Designing an antibody Fv against a DUF7718 domain-containing protein

Target, a DUF7718 domain-containing protein from Candidatus Hakubella thermalkaliphila: MPTQEKWTNRLTHQDRIEVRITKRGKEVLHFSVQYLAEMAGDWKPIMRYDTAHGGPHMDISRPDGTAERRWLKISDPGVALNYAISDIQERWESYRAEYERGRRLK

Starting binder, with its heavy chain (HC) and light chain (LC) each numbered sequentially: VH: EVQLQQSGPGLVKPSQTLSLTCAISGDSITTPGNYWNWIRQSPSRGLEWLGRTEFPLYLKNDYAVSVKSRITINPDTSKNQFSLQLNSVTPEDTAVYYCARTGPVGDGSINHGALDVWGQGTMVTVSS VL: QAVVTQPASVSGSPGQSITISCTGTSSGNISRLFVSWYQQHPGKAPKLIIYEDSKRPSGISYRFSGSKSGNTASLTISGLQAEDEANYYCSSLLKTISFGGGTKVTVL

Predicted structure:
């Protein structure tokens, strides 16, 4: 029977990562990893990695409500999960800054 | 109750490898979202974070710049423990070494970024 | 490189309140970061007493309180008692964990 786990890693007062995993034993079957940032009193989804829609991909949110999807060249969900968490932990400030830049241009 | 129990030799000769182990009870090294850290302490440098690893994220560890070229932290899921290896030690590596968890303070699924459980410490002397 | 600085020592008499500061250095601003505080008695491992600037783990006395204003975090110990004599360390977390130099609290 697959099991589901979720947790939140708080990065700063205004930044967090939310993770959901479906696994069988140690095998990762599906995941969702989302980076959220608080701006002007509201929490905004900045970007998400997940395995929906046929495989591992990332969606980068824009302030106008659109998103850019990029498919990962990683087919194994466990490897993709590790990549996703590592990428957000390393680069969340850059993702936040790009989103904020888009807000100022609107 | 989560506890961390350390083991390893207290005396290491210069140029050799310092090797310590931290055994976890009351939690699993495979618990998602937790980090498993090594910290050291000396009178001259105070508390110094060395690095961490996270299961299932064995693909990348984070290490302090000061030791990055010499340090390895390895989980061992079959024994529910993790290790520290520090290569090419000098007397400046003499310190009390601690393992510690970054995890949910108390209980829950929210990691608050704090070192909430510590091992008992291991005094390691680097001397001829 | 230290990201935060602390005074080397602070003293007070039993029953008084004392405050320990933890200030971001020129190499790092801590205003948006989480600050934690650790108490360490001689020969013992550090113990988490404050996390996320102001939260207390279960089992930590209400006499310990934390706050942060701008680039300075503070730990306040009210009703100072003999067992509060220890070293106190602040830490900040960005990608890595950085500890302050520690503050020796002496109870007179």
């Amino acid at each position: 029977m697959p099991t589901q786990e979720k947790w939140t890693n708080r990065l700063t007062h205004q930044d967090r990562i939310e993770v959901r995993i479906t696994k069988r034993g140690k095998e990762v079957l599906h995941f969702s990893v989302q980076y959220l940032a608080e701006m002007a009193g509201d929490w905004k989804p900045i970007m998400r990695y997940d395995t929906a829609h046929g495989g591992p991909h990332m969606d980068i949110s824009r302030p106008d409500g659109t998103a850019e999807r990029r498919w990962l060249k990683i087919s194994d969900p466990g490897v993709a999960l590790n990549y996703a968490i590592s990428d957000i932990q390393e680069r969340w400030e850059s993702y936040r800054a790009e989103y904020e830049r888009g807000r100022r241009l609107k | 109750e989560v506890q961390l129990q350390q083991s390893g030799p207290g005396l290491v000769k210069p140029s050799q490898t310092l090797s310590l182990t931290c055994a976890i009870s009351g939690d699993s090294i495979t618990t998602p979202g937790n980090y498993w850290n090594w910290i050291r302490q000396s009178p001259s440098r105070g508390l110094e974070w060395l690095g961490r690893t996270e299961f299932p994220l064995y693909l990348k560890n984070d290490y302090a710049v000061s030791v990055k070229s010499r340090i390895t932290i390895n989980p061992d899921t079959s024994k529910n423990q993790f290790s520290l290896q520090l290569n090419s030690v000098t007397p400046e590596d003499t310190a009390v070494y601690y393992c510690a968890r970054t995890g949910p303070v108390g209980d829950g699924s929210i990691n608050h970024g704090a070192l909430d459980v510590w091992g008992q410490g291991t005094m390691v002397t680097v001397s001829s | 490189q230290a990201v935060v600085t602390q005074p080397a020592s602070v003293s007070g008499s039993p029953g008084q309140s004392i405050t320990i500061s933890c200030t971001g250095t020129s190499s790092g601003n801590i205003s948006r970061l989480f600050v934690s505080w650790y108490q360490q008695h001689p020969g013992k491992a550090p113990k988490l007493i404050i996390y996320e600037d102001s939260k207390r783990p279960s089992g930590i006395s209400y006499r310990f309180s934390g706050s942060k204003s701008g680039n300075t975090a503070s730990l306040t110990i009210s009703g100072l008692q003999a067992e509060d004599e220890a070293n106190y360390y602040c830490s900040s977390l960005l990608k890595t964990i950085s500890f302050g130099g520690g503050t020796k609290v002496t109870v007179l």

All structures and binding outcomes here are computed predictions, not measurements.

Round 1. HC H112 only grazes target R10. Does H112->E make the binder bind better?

Result: No, predicted binding is worse. E112 hydrogen-bonds to target N9 and Q89, but the backbone pairing with target T8 and R10 rearranges, which may cost more than the new bonds repay.

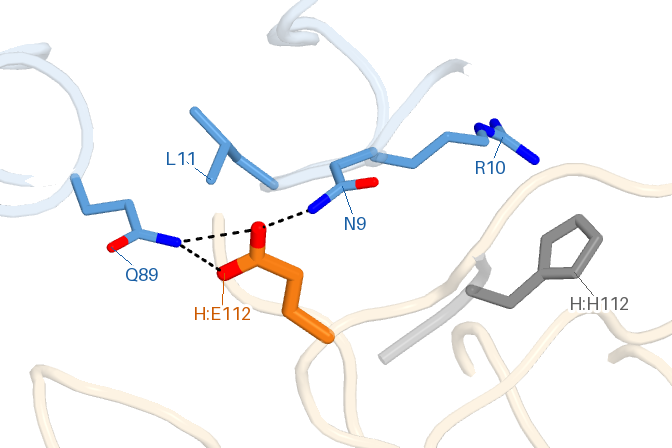
HC H112->E near target N9, R10, L11 and Q89, with the old side chain gray (overlaid on the new pose), the new one orange and target residues blue. Here and below, any dashes link polar atoms that lie close in one sampled model; only those that persist from model to model count as bonds in the text.

Round 2. HC E54 brushes target W7 and Q89, while HC S109 rests on W7 and pairs with the T8 backbone. Does E54->Q/S109->R hurt binding?

Result: No, it is predicted to help, and this becomes the incumbent. Q54 hydrogen-bonds to target Q89, and R109 keeps the serine's contacts. Both edits add net positive charge, which may suit target E5 and E90, but neither is tested alone.

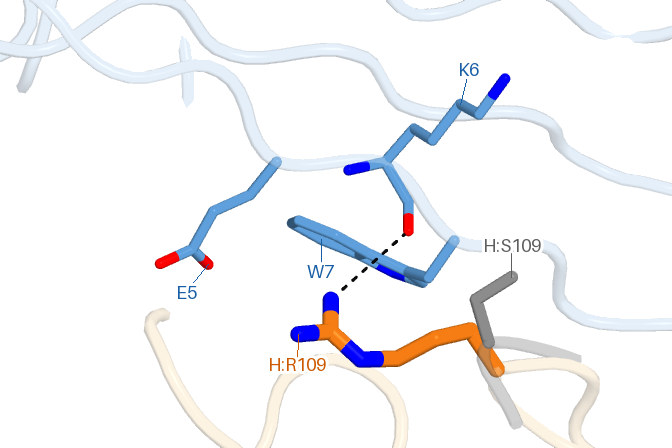
HC S109->R beside target E5, K6 and W7.

Round 3. The HC G33 backbone hydrogen-bonds to target N9, LC F34 lies along target R10 to H13, and LC D53 bonds to H13. What does HC G33->N/LC F34->L/LC D53->N do to binding?

Result: It greatly impairs predicted binding. N33 bonds to target W7 and T8, and N53 still bonds to H13. However, L34 misses target L11, and HC P56 and L57 lose helix contacts. These losses may contribute, though no single edit can be blamed.

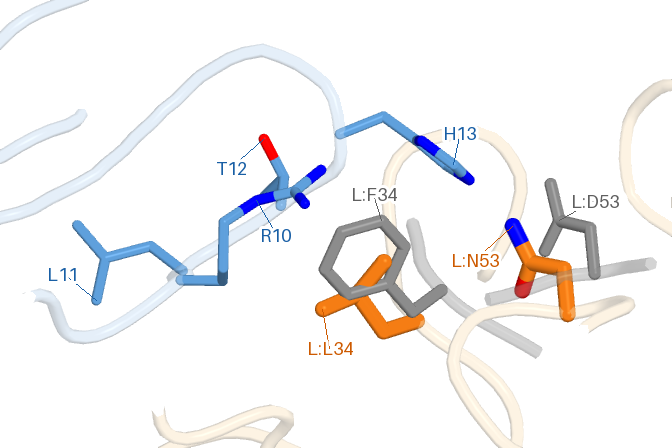
LC F34->L/D53->N beside target R10, L11, T12 and H13.

Round 4. HC K60 leans against target S86. Does the K60->G variant hold on more tightly?

Result: Seemingly not; its modelled grip loosens. Glycine makes no lasting contact, and HC P56 leaves target I85. Lysine's reach and its charge, paired with target E90 in the starting design, probably help hold the helix.

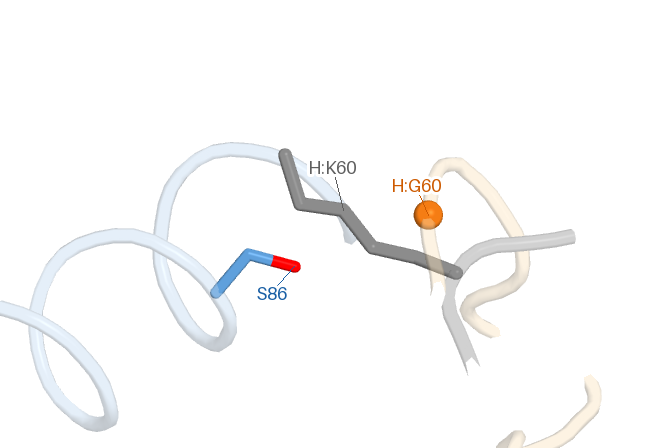
HC K60->G near target S86.

Round 5. HC G33 offers target N9 only a backbone hydrogen bond. How does G33->F change affinity?

Result: It probably raises it, by prediction, and F33 joins the incumbent. The ring nestles against target W7, T8, N9, I17, V19 and Q89. It likely fills a partly hydrophobic hollow between strands and helix that glycine leaves empty.

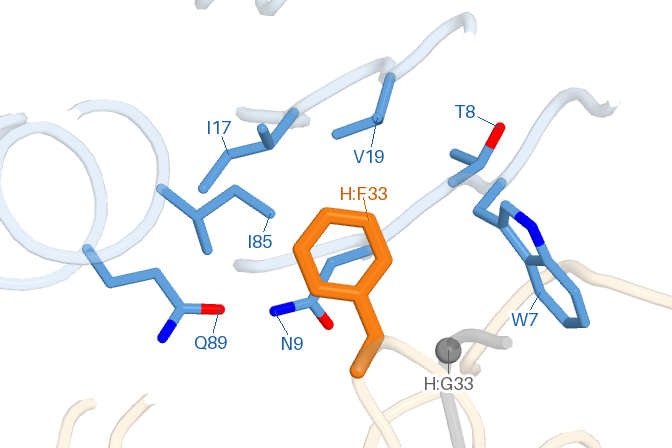
HC G33->F among target W7, T8, N9, I17, V19, I85 and Q89.

Round 6. HC N111 pairs with the backbone of target T8 and R10 and touches N9. LC R32 pairs with the target H13 backbone and touches Q14, near the like-charged R96. Does HC N111->Y/LC R32->L make a better or a worse binder?

Result: A much worse binder is predicted. Y111 merely skims target R10, L32 disengages, and the binder repositions. Losing both backbone anchors is the likely cause, perhaps because tyrosine is too bulky here, but the edits cannot be separated.

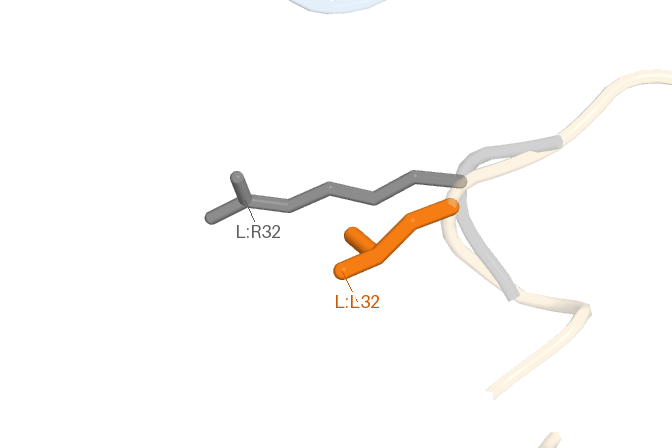
LC R32->L, with the old binder overlaid on the new pose and no target residue close enough to draw.

Round 7. HC I110 sits against target T8 and R10, LC F34 covers target R10 to H13, and LC L93 grazes L11. Does HC I110->F/LC F34->I/LC L93->Y improve binding?

Result: No, computed binding goes down. F110 keeps the same partners and Y93 stays marginal, while I34 loses target L11 and H13. As in round 3, an aliphatic side chain covers less than the ring, which may explain part of the drop.

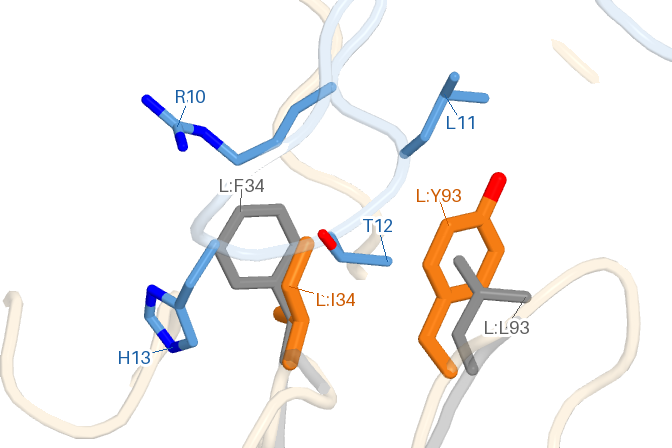
LC F34->I/L93->Y near target R10, L11, T12 and H13.

Round 8. HC R109 now runs along target E5, K6 and W7 and pairs with the T8 backbone. Does R109->K harm binding?

Result: No, it is predicted to be essentially neutral, and the incumbent keeps arginine. Lysine gives up target E5 and K6 but retains W7 and the backbone bond, so a long, positive side chain may be enough.

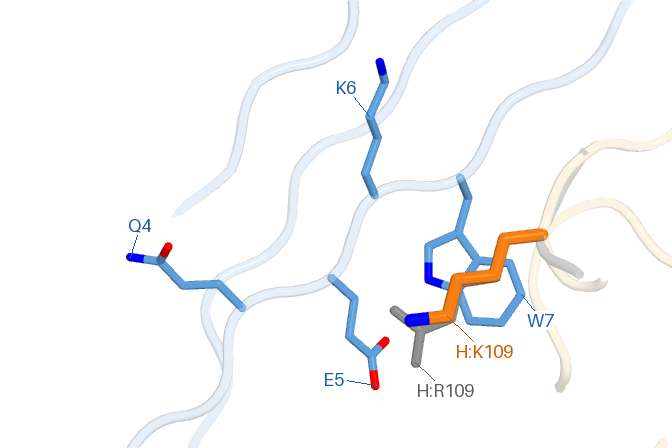
HC R109->K beside target Q4, E5, K6 and W7.

Round 9. HC F33 touches target W7, T8, N9, I17, V19 and Q89. What does F33->M do to binding?

Result: It leaves predicted binding about unchanged, so F33 stays. Methionine meets target N9, V19 and I85, suggesting that hydrophobic reach matters more than aromaticity.

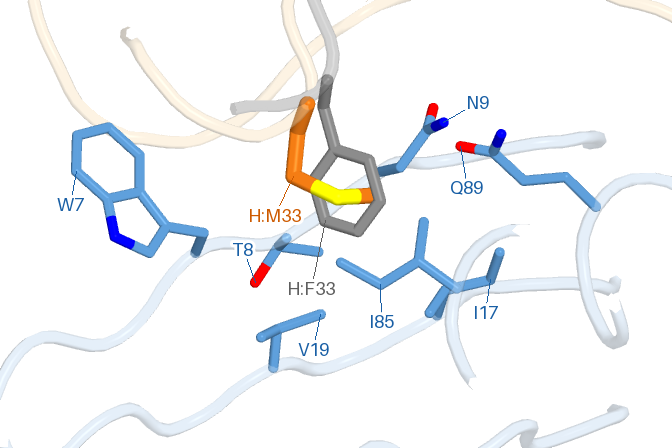
HC F33->M among target W7, T8, N9, I17, V19, I85 and Q89.

Round 10. HC R109 and N111 pair with the target strand at T8 and R10, and LC R32 meets target H13 and Q14. Does the HC R109->Y/HC N111->D/LC R32->H variant grip more tightly?

Result: Seemingly not; its modelled grip is far looser. H32 keeps the bond to target H13, but Y109 lies against T8 and R10 without backbone pairing, and D111 detaches. Lost strand pairing, shared with round 6, is the likeliest explanation.

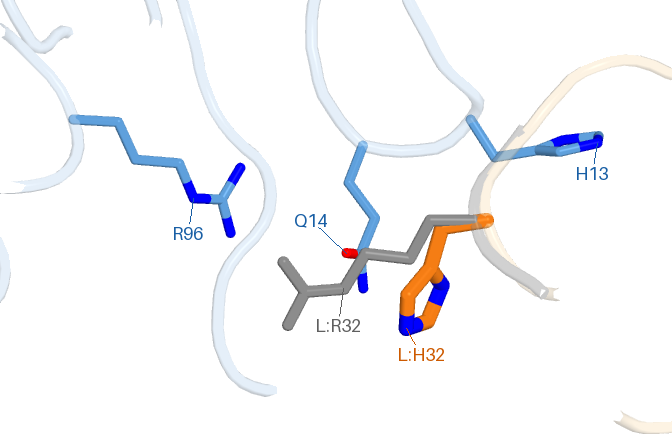
LC R32->H near target H13, Q14 and R96.

Round 11. HC F33 reaches past target W7 to I17 and V19. How does F33->T affect affinity?

Result: The prediction is that it lowers it. Threonine touches only target W7 and is probably too short to fill the space that phenylalanine and methionine occupy.

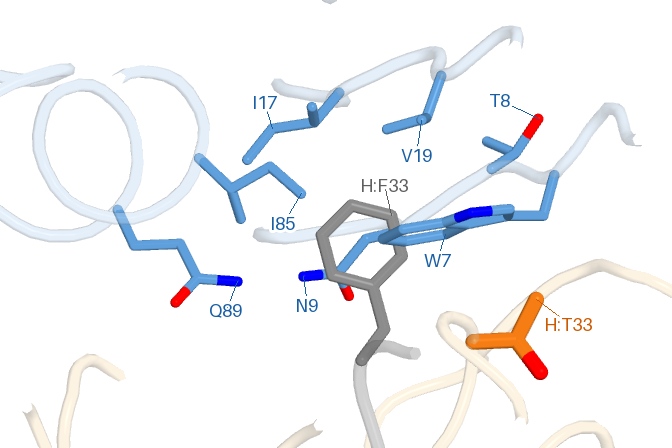
HC F33->T near target W7, T8, N9, I17, V19, I85 and Q89.

Round 12. HC T31, P32 and R109 all touch target W7, with R109 extending to E5 and K6. Is T31->H/P32->F/R109->I a better or a worse binder?

Result: A worse one, as modelled. H31 stays on target W7, but F32 turns toward I21, L81 and I85, and I109 keeps only its backbone bond to T8. Uncovering W7 or removing the positive charge could be responsible.

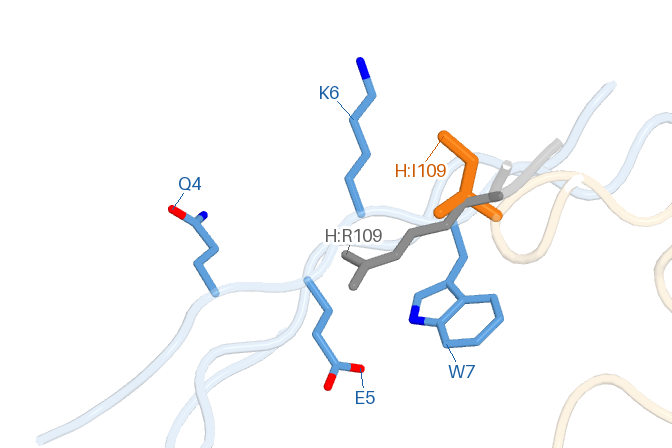
HC R109->I beside target Q4, E5, K6 and W7.

Round 13. HC P32 rests against target W7. Does P32->S strengthen binding?

Result: No, it is predicted to bind worse. Serine makes no stable contact, HC T31 slips off target W7, and HC F33 loses target T8 and N9. A small polar residue probably supports this loop poorly against the tryptophan.

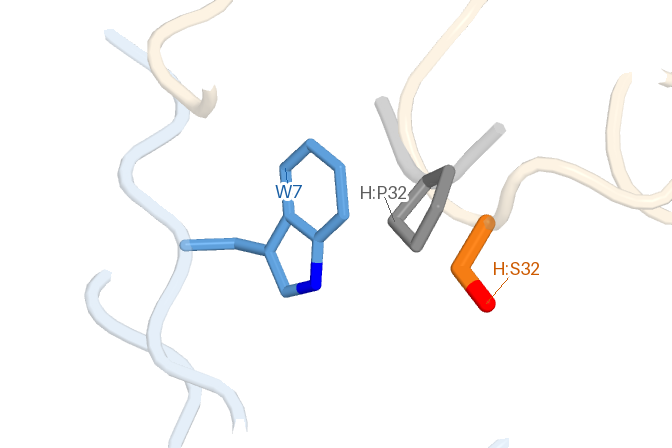
HC P32->S near target W7.

Round 14. HC P32 touches target W7, HC Q54 hydrogen-bonds to target Q89, and HC F55 has no lasting contact. Does P32->I/Q54->Y/F55->P hurt binding?

Result: No, it helps in the predictions and becomes the incumbent. I32 stays on target W7, Y54 lies against Q89, and P55 remains out of contact. HC F33 trades target Q89 for I85, while HC Y35 gains contacts with target N9 and Q89. A snugger fit is plausible, but the credit cannot be divided.

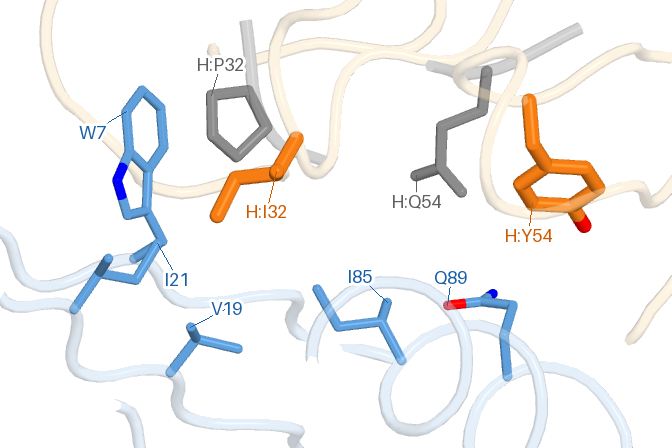
HC P32->I/Q54->Y near target W7, V19, I21, I85 and Q89.

The best design overall comes from round 14 and carries HC P32->I/G33->F/E54->Y/F55->P/S109->R. It is predicted to bind far better than the start, with a confidently modelled interface.

Final binder: VH: EVQLQQSGPGLVKPSQTLSLTCAISGDSITTIFNYWNWIRQSPSRGLEWLGRTYPPLYLKNDYAVSVKSRITINPDTSKNQFSLQLNSVTPEDTAVYYCARTGPVGDGRINHGALDVWGQGTMVTVSS VL: QAVVTQPASVSGSPGQSITISCTGTSSGNISRLFVSWYQQHPGKAPKLIIYEDSKRPSGISYRFSGSKSGNTASLTISGLQAEDEANYYCSSLLKTISFGGGTKVTVL

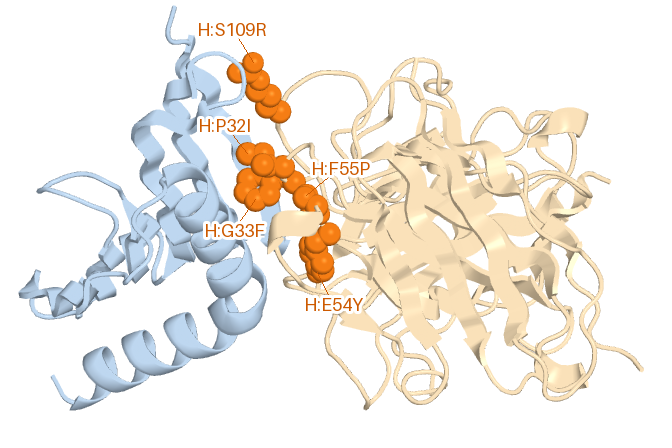
The final complex, with the target pale blue, the binder pale orange and side chains that differ from the start as orange spheres.

Against this target, the predictions favor a large hydrophobic side chain at HC 33, phenylalanine or methionine, reaching toward target V19 and I85. They also favor proline or isoleucine at HC 32 against target W7, and arginine or lysine at HC 109 alongside it. On the helix, they favor lysine at HC 60 near target S86 and E90, and accommodate tyrosines at HC 35 and 54 against target Q89.

Evidence from combined edits, which is less certain, supports keeping HC N111 for backbone pairing with target T8 and R10, LC F34 as an aromatic cover for target R10 to H13, and LC R32 for its backbone bond to target H13. The predictions disfavor glycine or threonine at HC 33, serine at HC 32, glycine at HC 60, glutamate at HC 112, and changes that disturb the strand pairing.